# Tuning a nanobody against enamine/imine deaminase

The target is enamine/imine deaminase from saccharomyceta: MSDFSIVLTKDAPAPVGPYSQAIKTPSAIYCSGQIPLTPEGTLLEGTIGELTEQCCKNLSAVLKEAGSSIQKVVKVNIFLASMDDFAAMNVEYEKWFTHKPARSCVAVKTLPKNVTVEIEAIALP

The starting nanobody, numbered sequentially rather than by an antibody scheme: EVQLVESGGGLVKPGGSLRLSCAASGFTFSYYTMAWFRQAPGKEREFVSKIFISGITYYADSVKGRFTISRDNAKNSLYLQMNSLRAEDTAVYYCARREMYNGKPRNIWGQGTLVTVSS

Backbone model:
Amino acid sequence: MSDFSIVLTKDAPAPVGPYSQAIKTPSAIYCSGQIPLTPEGTLLEGTIGELTEQCCKNLSAVLKEAGSSIQKVVKVNIFLASMDDFAAMNVEYEKWFTHKPARSCVAVKTLPKNVTVEIEAIALP
Amino acid sequence: EVQLVESGGGLVKPGGSLRLSCAASGFTFSYYTMAWFRQAPGKEREFVSKIFISGITYYADSVKGRFTISRDNAKNSLYLQMNSLRAEDTAVYYCARREMYNGKPRNIWGQGTLVTVSS
Repeated sequence: MSDFSIVLTKDAPAPVGPYSQAIKTPSAIYCSGQIPLTPEGTLLEGTIGELTEQCCKNLSAVLKEAGSSIQKVVKVNIFLASMDDFAAMNVEYEKWFTHKPARSCVAVKTLPKNVTVEIEAIALP
Repeated sequence: EVQLVESGGGLVKPGGSLRLSCAASGFTFSYYTMAWFRQAPGKEREFVSKIFISGITYYADSVKGRFTISRDNAKNSLYLQMNSLRAEDTAVYYCARREMYNGKPRNIWGQGTLVTVSS
């Protein structure tokens, strides 16, 4: 076999394409980007803070299944539909990532399902 | 299956009050923004109020100050307290579960409950 395992939990949205919720290796856990889907697979209507919260809940559930946690995240990428949402996204984001991991945040032309935020993370085991 | 069942509609005189309820089942209620819409005879269905998962609320201008939306996640229930009712509030009121589809809001509708405001 290989030096990695596929992470899958029902407490986060099921993959809807050719990807895993995360891939766990001996050195790192690579989480797919999370959009504001509920674990039932429905896109949430909410404020940017609530959408950010759902992304973080999804990441947290995936990391828990992988034997890790948000507090072990070392790198975050945030994709926004507009940088106008940056300050409001940060208000929620900082409640989750209190340890201040490395981060990039950019605005993109479009996101999957035309959502306004997507967050991915890399964590230690 | 998703179900939304409204109740509490009826006939009321102008200036009166009614409290609408919506019992939700078949989904995790606390995940969703919930809303009330209404449809008067001969008109399109219109937004009345919504309540986000955080508890933040929004109201149409025509009902602001008179209607109060609330939710009880433990009871899977949505409420609309309607005070100072007017003839123009006569409509079928619909509970809606809110979601996003391709960047736009989408509603999953209840069956509706009739509110008639008449002398």

All structures and binding outcomes here are computed predictions, not measurements.

## Around target E45 and T47

With K50S, the binder likely ranks far below the starting design, our first template. Binder K50, in CDR2, forms a salt bridge with target E45. Serine is short and uncharged, and the variant has no reliable bound pose, which suggests that this charge pair helps anchor the nanobody.

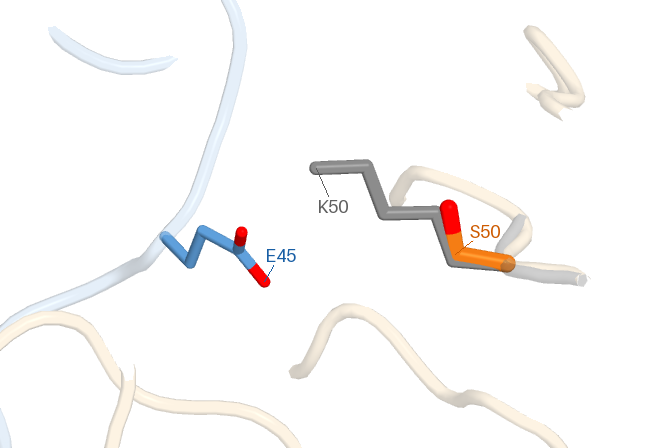
K50S overlaid on the template's pose beside target E45, with the old side chain gray, the new one orange and the target blue. Each close-up shows one of several predicted models, with close polar atoms joined by dashes; only those that persist from model to model count as bonds in the text.

Against the target, the F52D and G103V form is predicted to perform much worse than the template. Binder F52 in CDR2 rests against target T47 and E50, while G103 in CDR3 only grazes target K113 and N114. No convincing complex emerges. An aspartate near E50 could be repelled and valine could strain CDR3, but the effects cannot be separated.

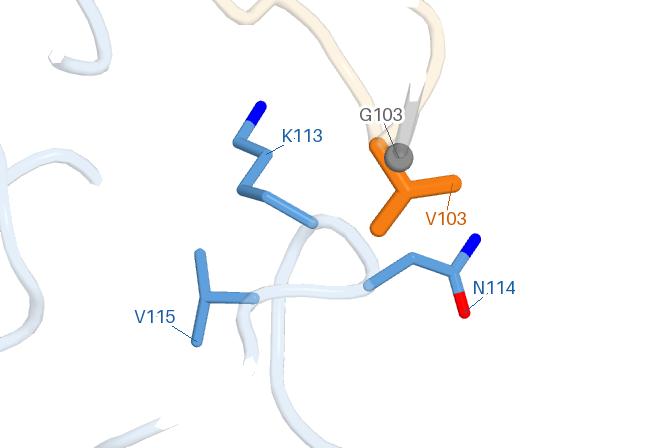
G103V overlaid on the template's pose, near target K113, N114 and V115.

## CDR3 at target N114

N102D makes for a better predicted binder and becomes the template. Binder position 102 hydrogen-bonds to target N114 both before and after, so the contacts do not explain the gain. The new negative charge may suit the neighborhood of target K113, though no salt bridge appears.

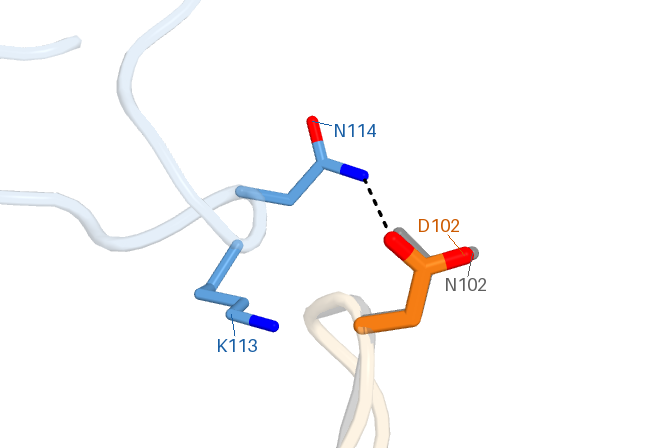
N102D beside target K113 and N114.

## CDR1, CDR2 and the target's E50 helix

With Y31V and S54K, the binder likely ranks above the template. In CDR1, valine gives up the tyrosine's packing against target T38, P39 and E40 and just brushes L44. Binder T28 and Y32 also lose hydrogen bonds to target E40.

In CDR2, K54 drops the serine's side-chain hydrogen bond to target E50, keeps the backbone bond and packing, and reaches target E53 with a salt bridge. Binder Y32 gains packing against target L44, and binder I53 a backbone hydrogen bond to E50. The added charge plausibly suits this acidic helix, but neither mutation is tested alone. Both carry forward.

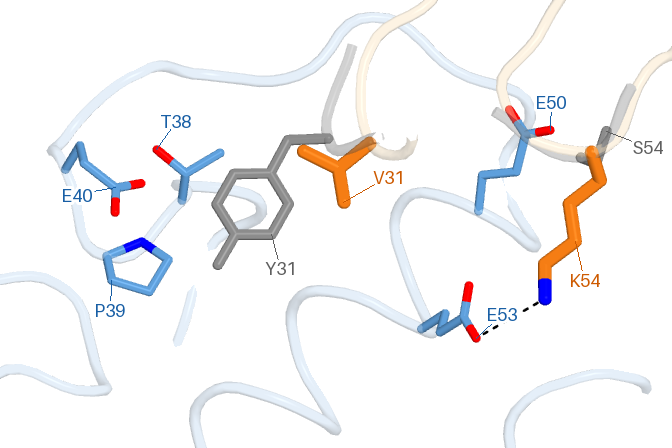
Y31V and S54K with target T38, P39, E40, E50 and E53.

The Y32H and T33L form performs worse than the template in the prediction. Both sit in CDR1, where histidine keeps the tyrosine's packing against target T42 and L44. Leucine still touches target E45 but lacks the hydroxyl that lets threonine hydrogen-bond to its backbone. That lost bond is a plausible cost, even though binder F52 gains contact with target E50.

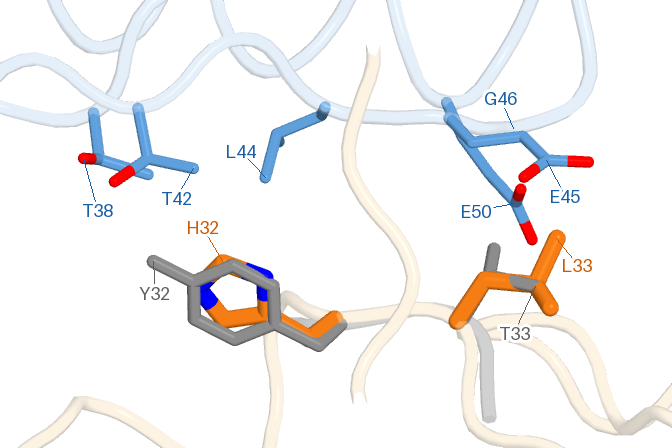
Y32H and T33L near target T42, L44, E45 and E50.

Together, I53R, I56L and Y101E make for a better modelled binder, and all three join the template. In CDR2, R53 keeps the isoleucine's contacts with target E50 and adds a hydrogen bond to its backbone, a salt bridge to target E53 and a hydrogen bond to Q54. Binder K54 gains another salt bridge, to target E92.

This network seems to outweigh the like charges that now sit close together, binder R53 by target K57 and binder K54 by target K95. Binder position 56 still only skims target T47, and 101 makes no lasting contact in either form. Arginine is the likeliest contributor, though no variant isolates it.

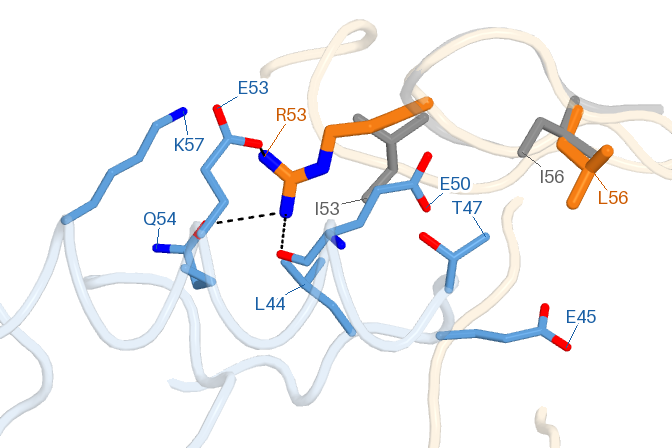
I53R and I56L with target T47, E50, E53, Q54 and K57.

## Across the target's T42–T47 loop and its neighbors

With Y32R, F52N and D102I, the binder likely falls far below the template, and it cannot be placed confidently. The mutations remove two rings that cover the target loop, Y32 over T42 and L44, and F52 now over E45, G46 and T47. Isoleucine also cannot make the aspartate's hydrogen bond to target N114. Any of these losses could matter.

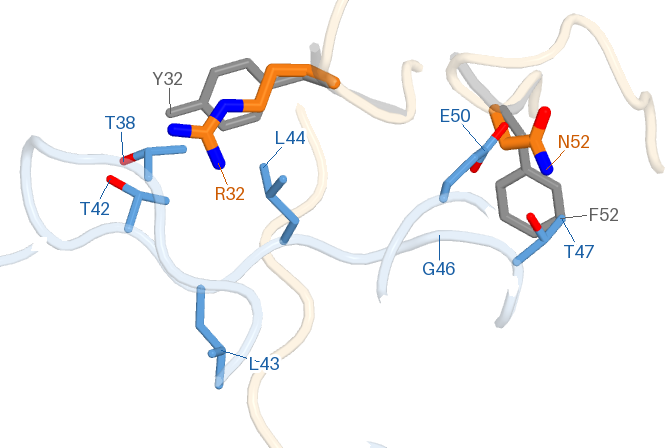
Y32R and F52N overlaid on the template's pose, near target T42, L44, G46 and T47.

The F52I form is expected to perform far worse than the template. Isoleucine leans against target E50 instead of covering E45, G46 and T47, and binder T33 loses its packing against E45. Since this mutation comes alone, it suggests that being hydrophobic is not enough here. A flat ring probably lies across the glycine-containing stretch better than a branched chain can.

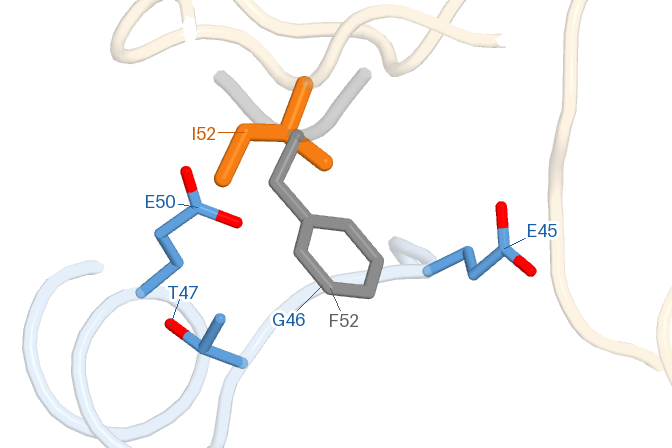
F52I beside target E45, G46, T47 and E50.

T33R with K54Y makes for a much worse predicted binder, with no dependable pose. Arginine may be too long for the spot where binder T33 bonds to the backbone of target E45. Tyrosine, being neutral, cannot replace the salt bridges from binder K54 to target E53 and E92.

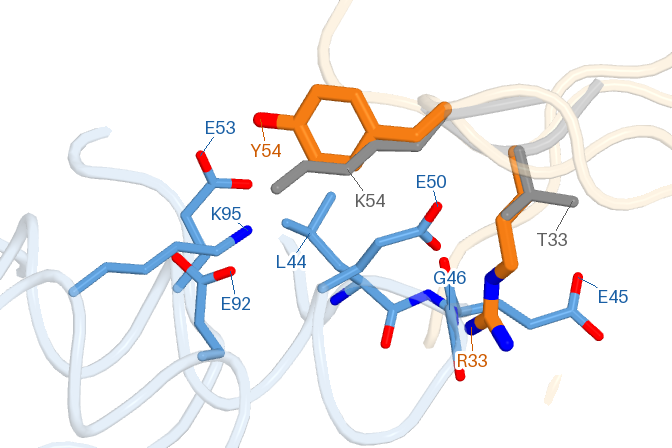
T33R and K54Y overlaid on the template's pose, near target E45, E50, E53 and E92.

With F52S, R98Y and G103A, the binder likely ranks far below the template. Serine removes the ring over the target loop, and tyrosine removes the CDR3 charge that pairs with target E45. Alanine might also disturb the backbone hydrogen bond that binder G103 now makes with target K113. The model finds no trustworthy complex, and the blame cannot be divided.

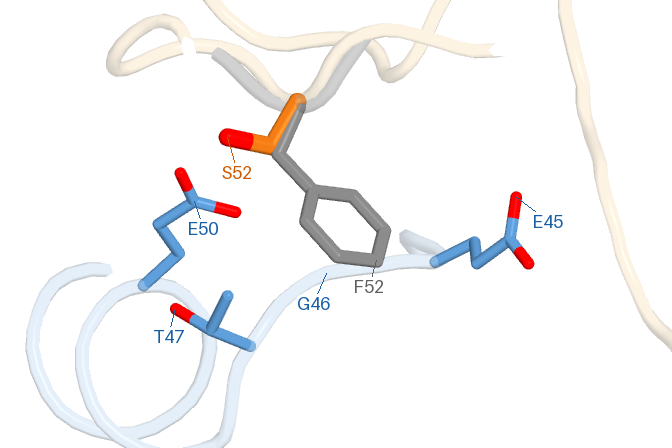
F52S overlaid on the template's pose, near target E45, G46, T47 and E50.

The R98Y and E99H form is also predicted to perform far worse, and its placement is uncertain. In the template, binder R98 both lies against target E45 and forms a salt bridge with it, while binder E99 contacts target T42. F52 is untouched this time, so this CDR3 pair appears important in its own right, perhaps through the salt bridge.

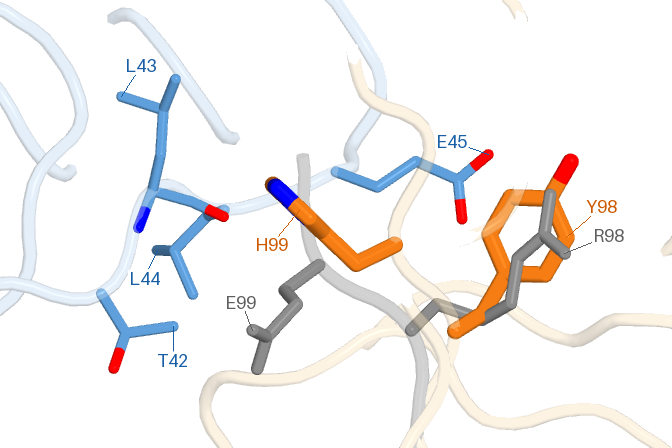
R98Y and E99H overlaid on the template's pose, along target T42 to E45.

F52I with K54R makes for a worse binder in the model. Isoleucine again shifts from the target loop to E50, while arginine reproduces the lysine's contacts, including the salt bridges to target E53 and E92. The drop is smaller than with F52I alone, so arginine may compensate in part, though its contacts do not show how.

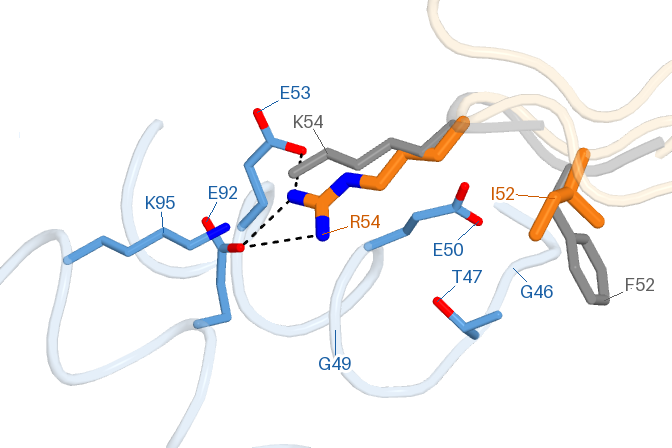
F52I and K54R with target G46, T47, E50, E53, E92 and K95.

With F52R, R53T and D102G, the binder likely lands far below the template and has no well-defined pose. A flexible charged chain replaces the ring at 52, and threonine is probably too short to reach target E53 and Q54 as arginine does. Glycine also removes the side chain that bonds to target N114.

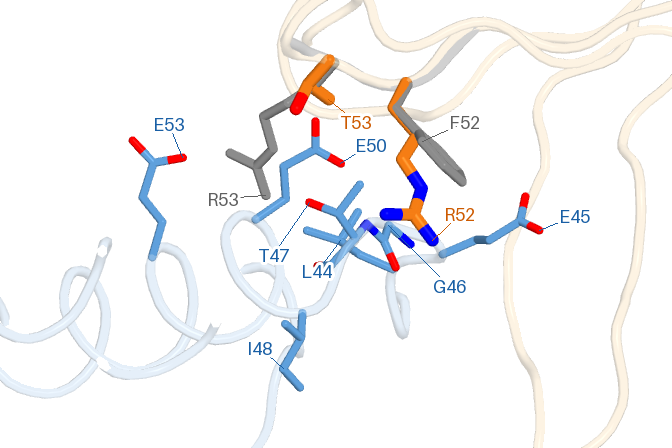
F52R and R53T overlaid on the template's pose, near target E45, T47, E50 and E53.

## CDR3 and CDR1 at target T42–L44 and N114

The R97K form is computed to perform on a par with the template, which stays as it is. Binder R97 in CDR3 hardly reaches target T42, and lysine makes no persistent contact. Keeping the charge at such a marginal position seems to change little.

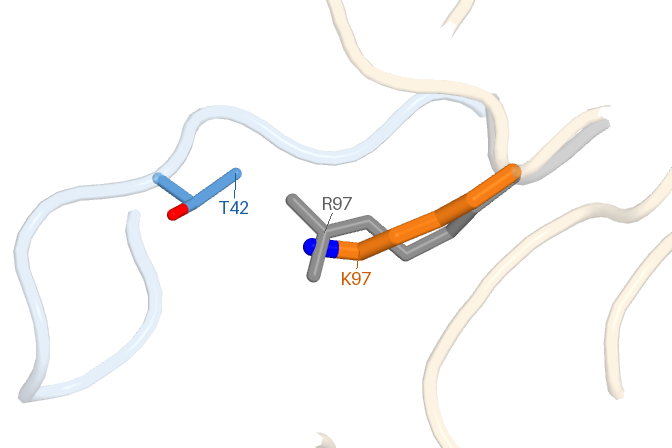
R97K near target T42.

M100D with D102S makes for a far worse predicted binder, with no credible docking. Binder M100 lies along target L43, L44 and E45, its backbone hydrogen-bonded to that of L43. Aspartate would put a negative charge against two leucines and a glutamate, a likely mismatch. Serine may add to the cost by altering the bond to target N114.

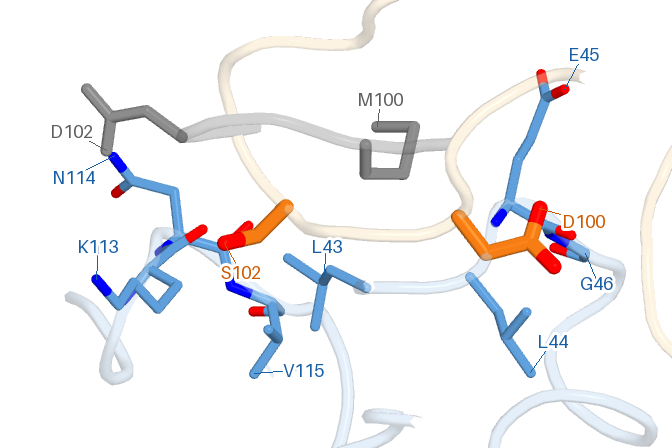
M100D and D102S overlaid on the template's pose, near target L43, L44, E45 and N114.

With D102G and G103R, the binder likely ranks alongside the template, and the pair is not adopted. Position 102 loses its hydrogen bond to target N114, and 103 its backbone bond to target K113. In exchange, R103 nestles against N114 and bonds to its backbone, apparently balancing the losses.

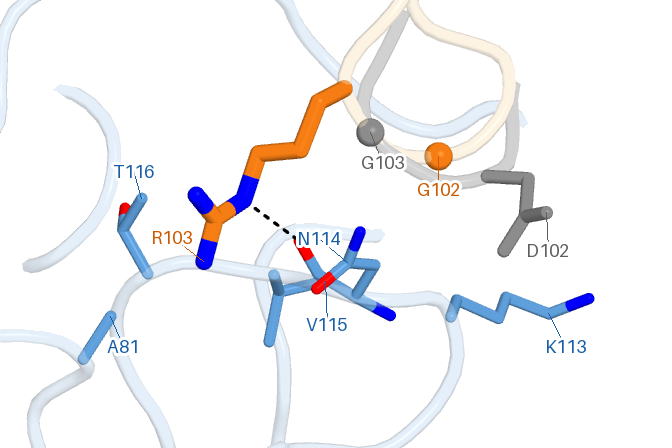
D102G and G103R beside target K113, N114 and V115.

The Y32V form is predicted to perform worse than the template. Valine scarcely reaches target T42 and L44, which the tyrosine ring covers. Binder E99 also loses its packing against T42, and a new hydrogen bond there from binder R97 does not appear to make up for it. This CDR1 position seems to need a larger side chain.

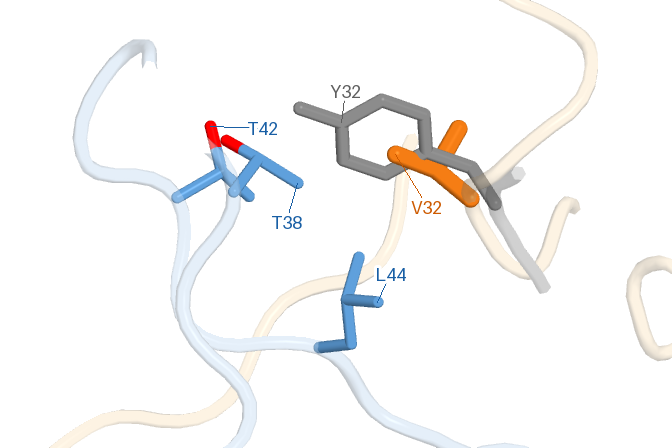
Y32V with target T38, T42 and L44.

## The whole interface

The best design carries Y31V, I53R, S54K, I56L, Y101E and N102D. It is predicted to bind far better than the start, with a confidently modelled interface.

Its sequence: EVQLVESGGGLVKPGGSLRLSCAASGFTFSVYTMAWFRQAPGKEREFVSKIFRKGLTYYADSVKGRFTISRDNAKNSLYLQMNSLRAEDTAVYYCARREMEDGKPRNIWGQGTLVTVSS

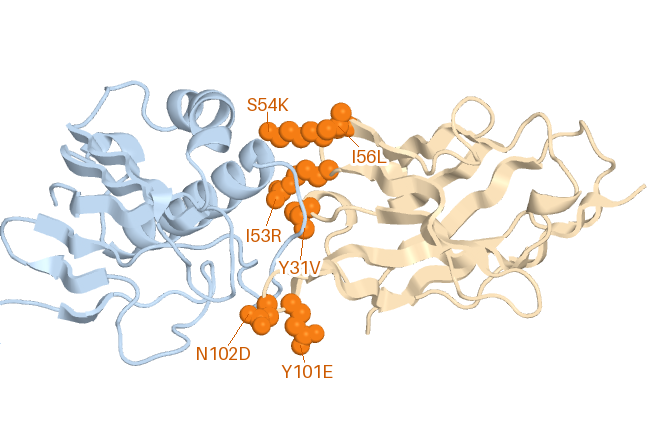
The final complex, with the target pale blue, the binder pale orange and the side chains that differ from the start as orange spheres.

The predictions favor a binder that surrounds target E45, with positive charges at binder positions 50 and 98 and a small hydrogen-bond donor at 33. Along the same target loop, they favor a flat aromatic ring at binder 52, a large ring at 32 and a long nonpolar chain at 100. Single mutations support the choices at 32, 50 and 52, while the others rest on contacts and combined changes.

Long, positive side chains at binder 53 and 54 appear to suit the acidic patch of target E50, E53 and E92. Near target N114, aspartate at binder 102 is preferred to asparagine, although glycine paired with arginine at 103 does about as well. The predictions argue against removing the charges that meet E45, replacing the ring at 52 even with isoleucine, shrinking 32 and, less certainly, putting bulk at 33 or an acid at 100.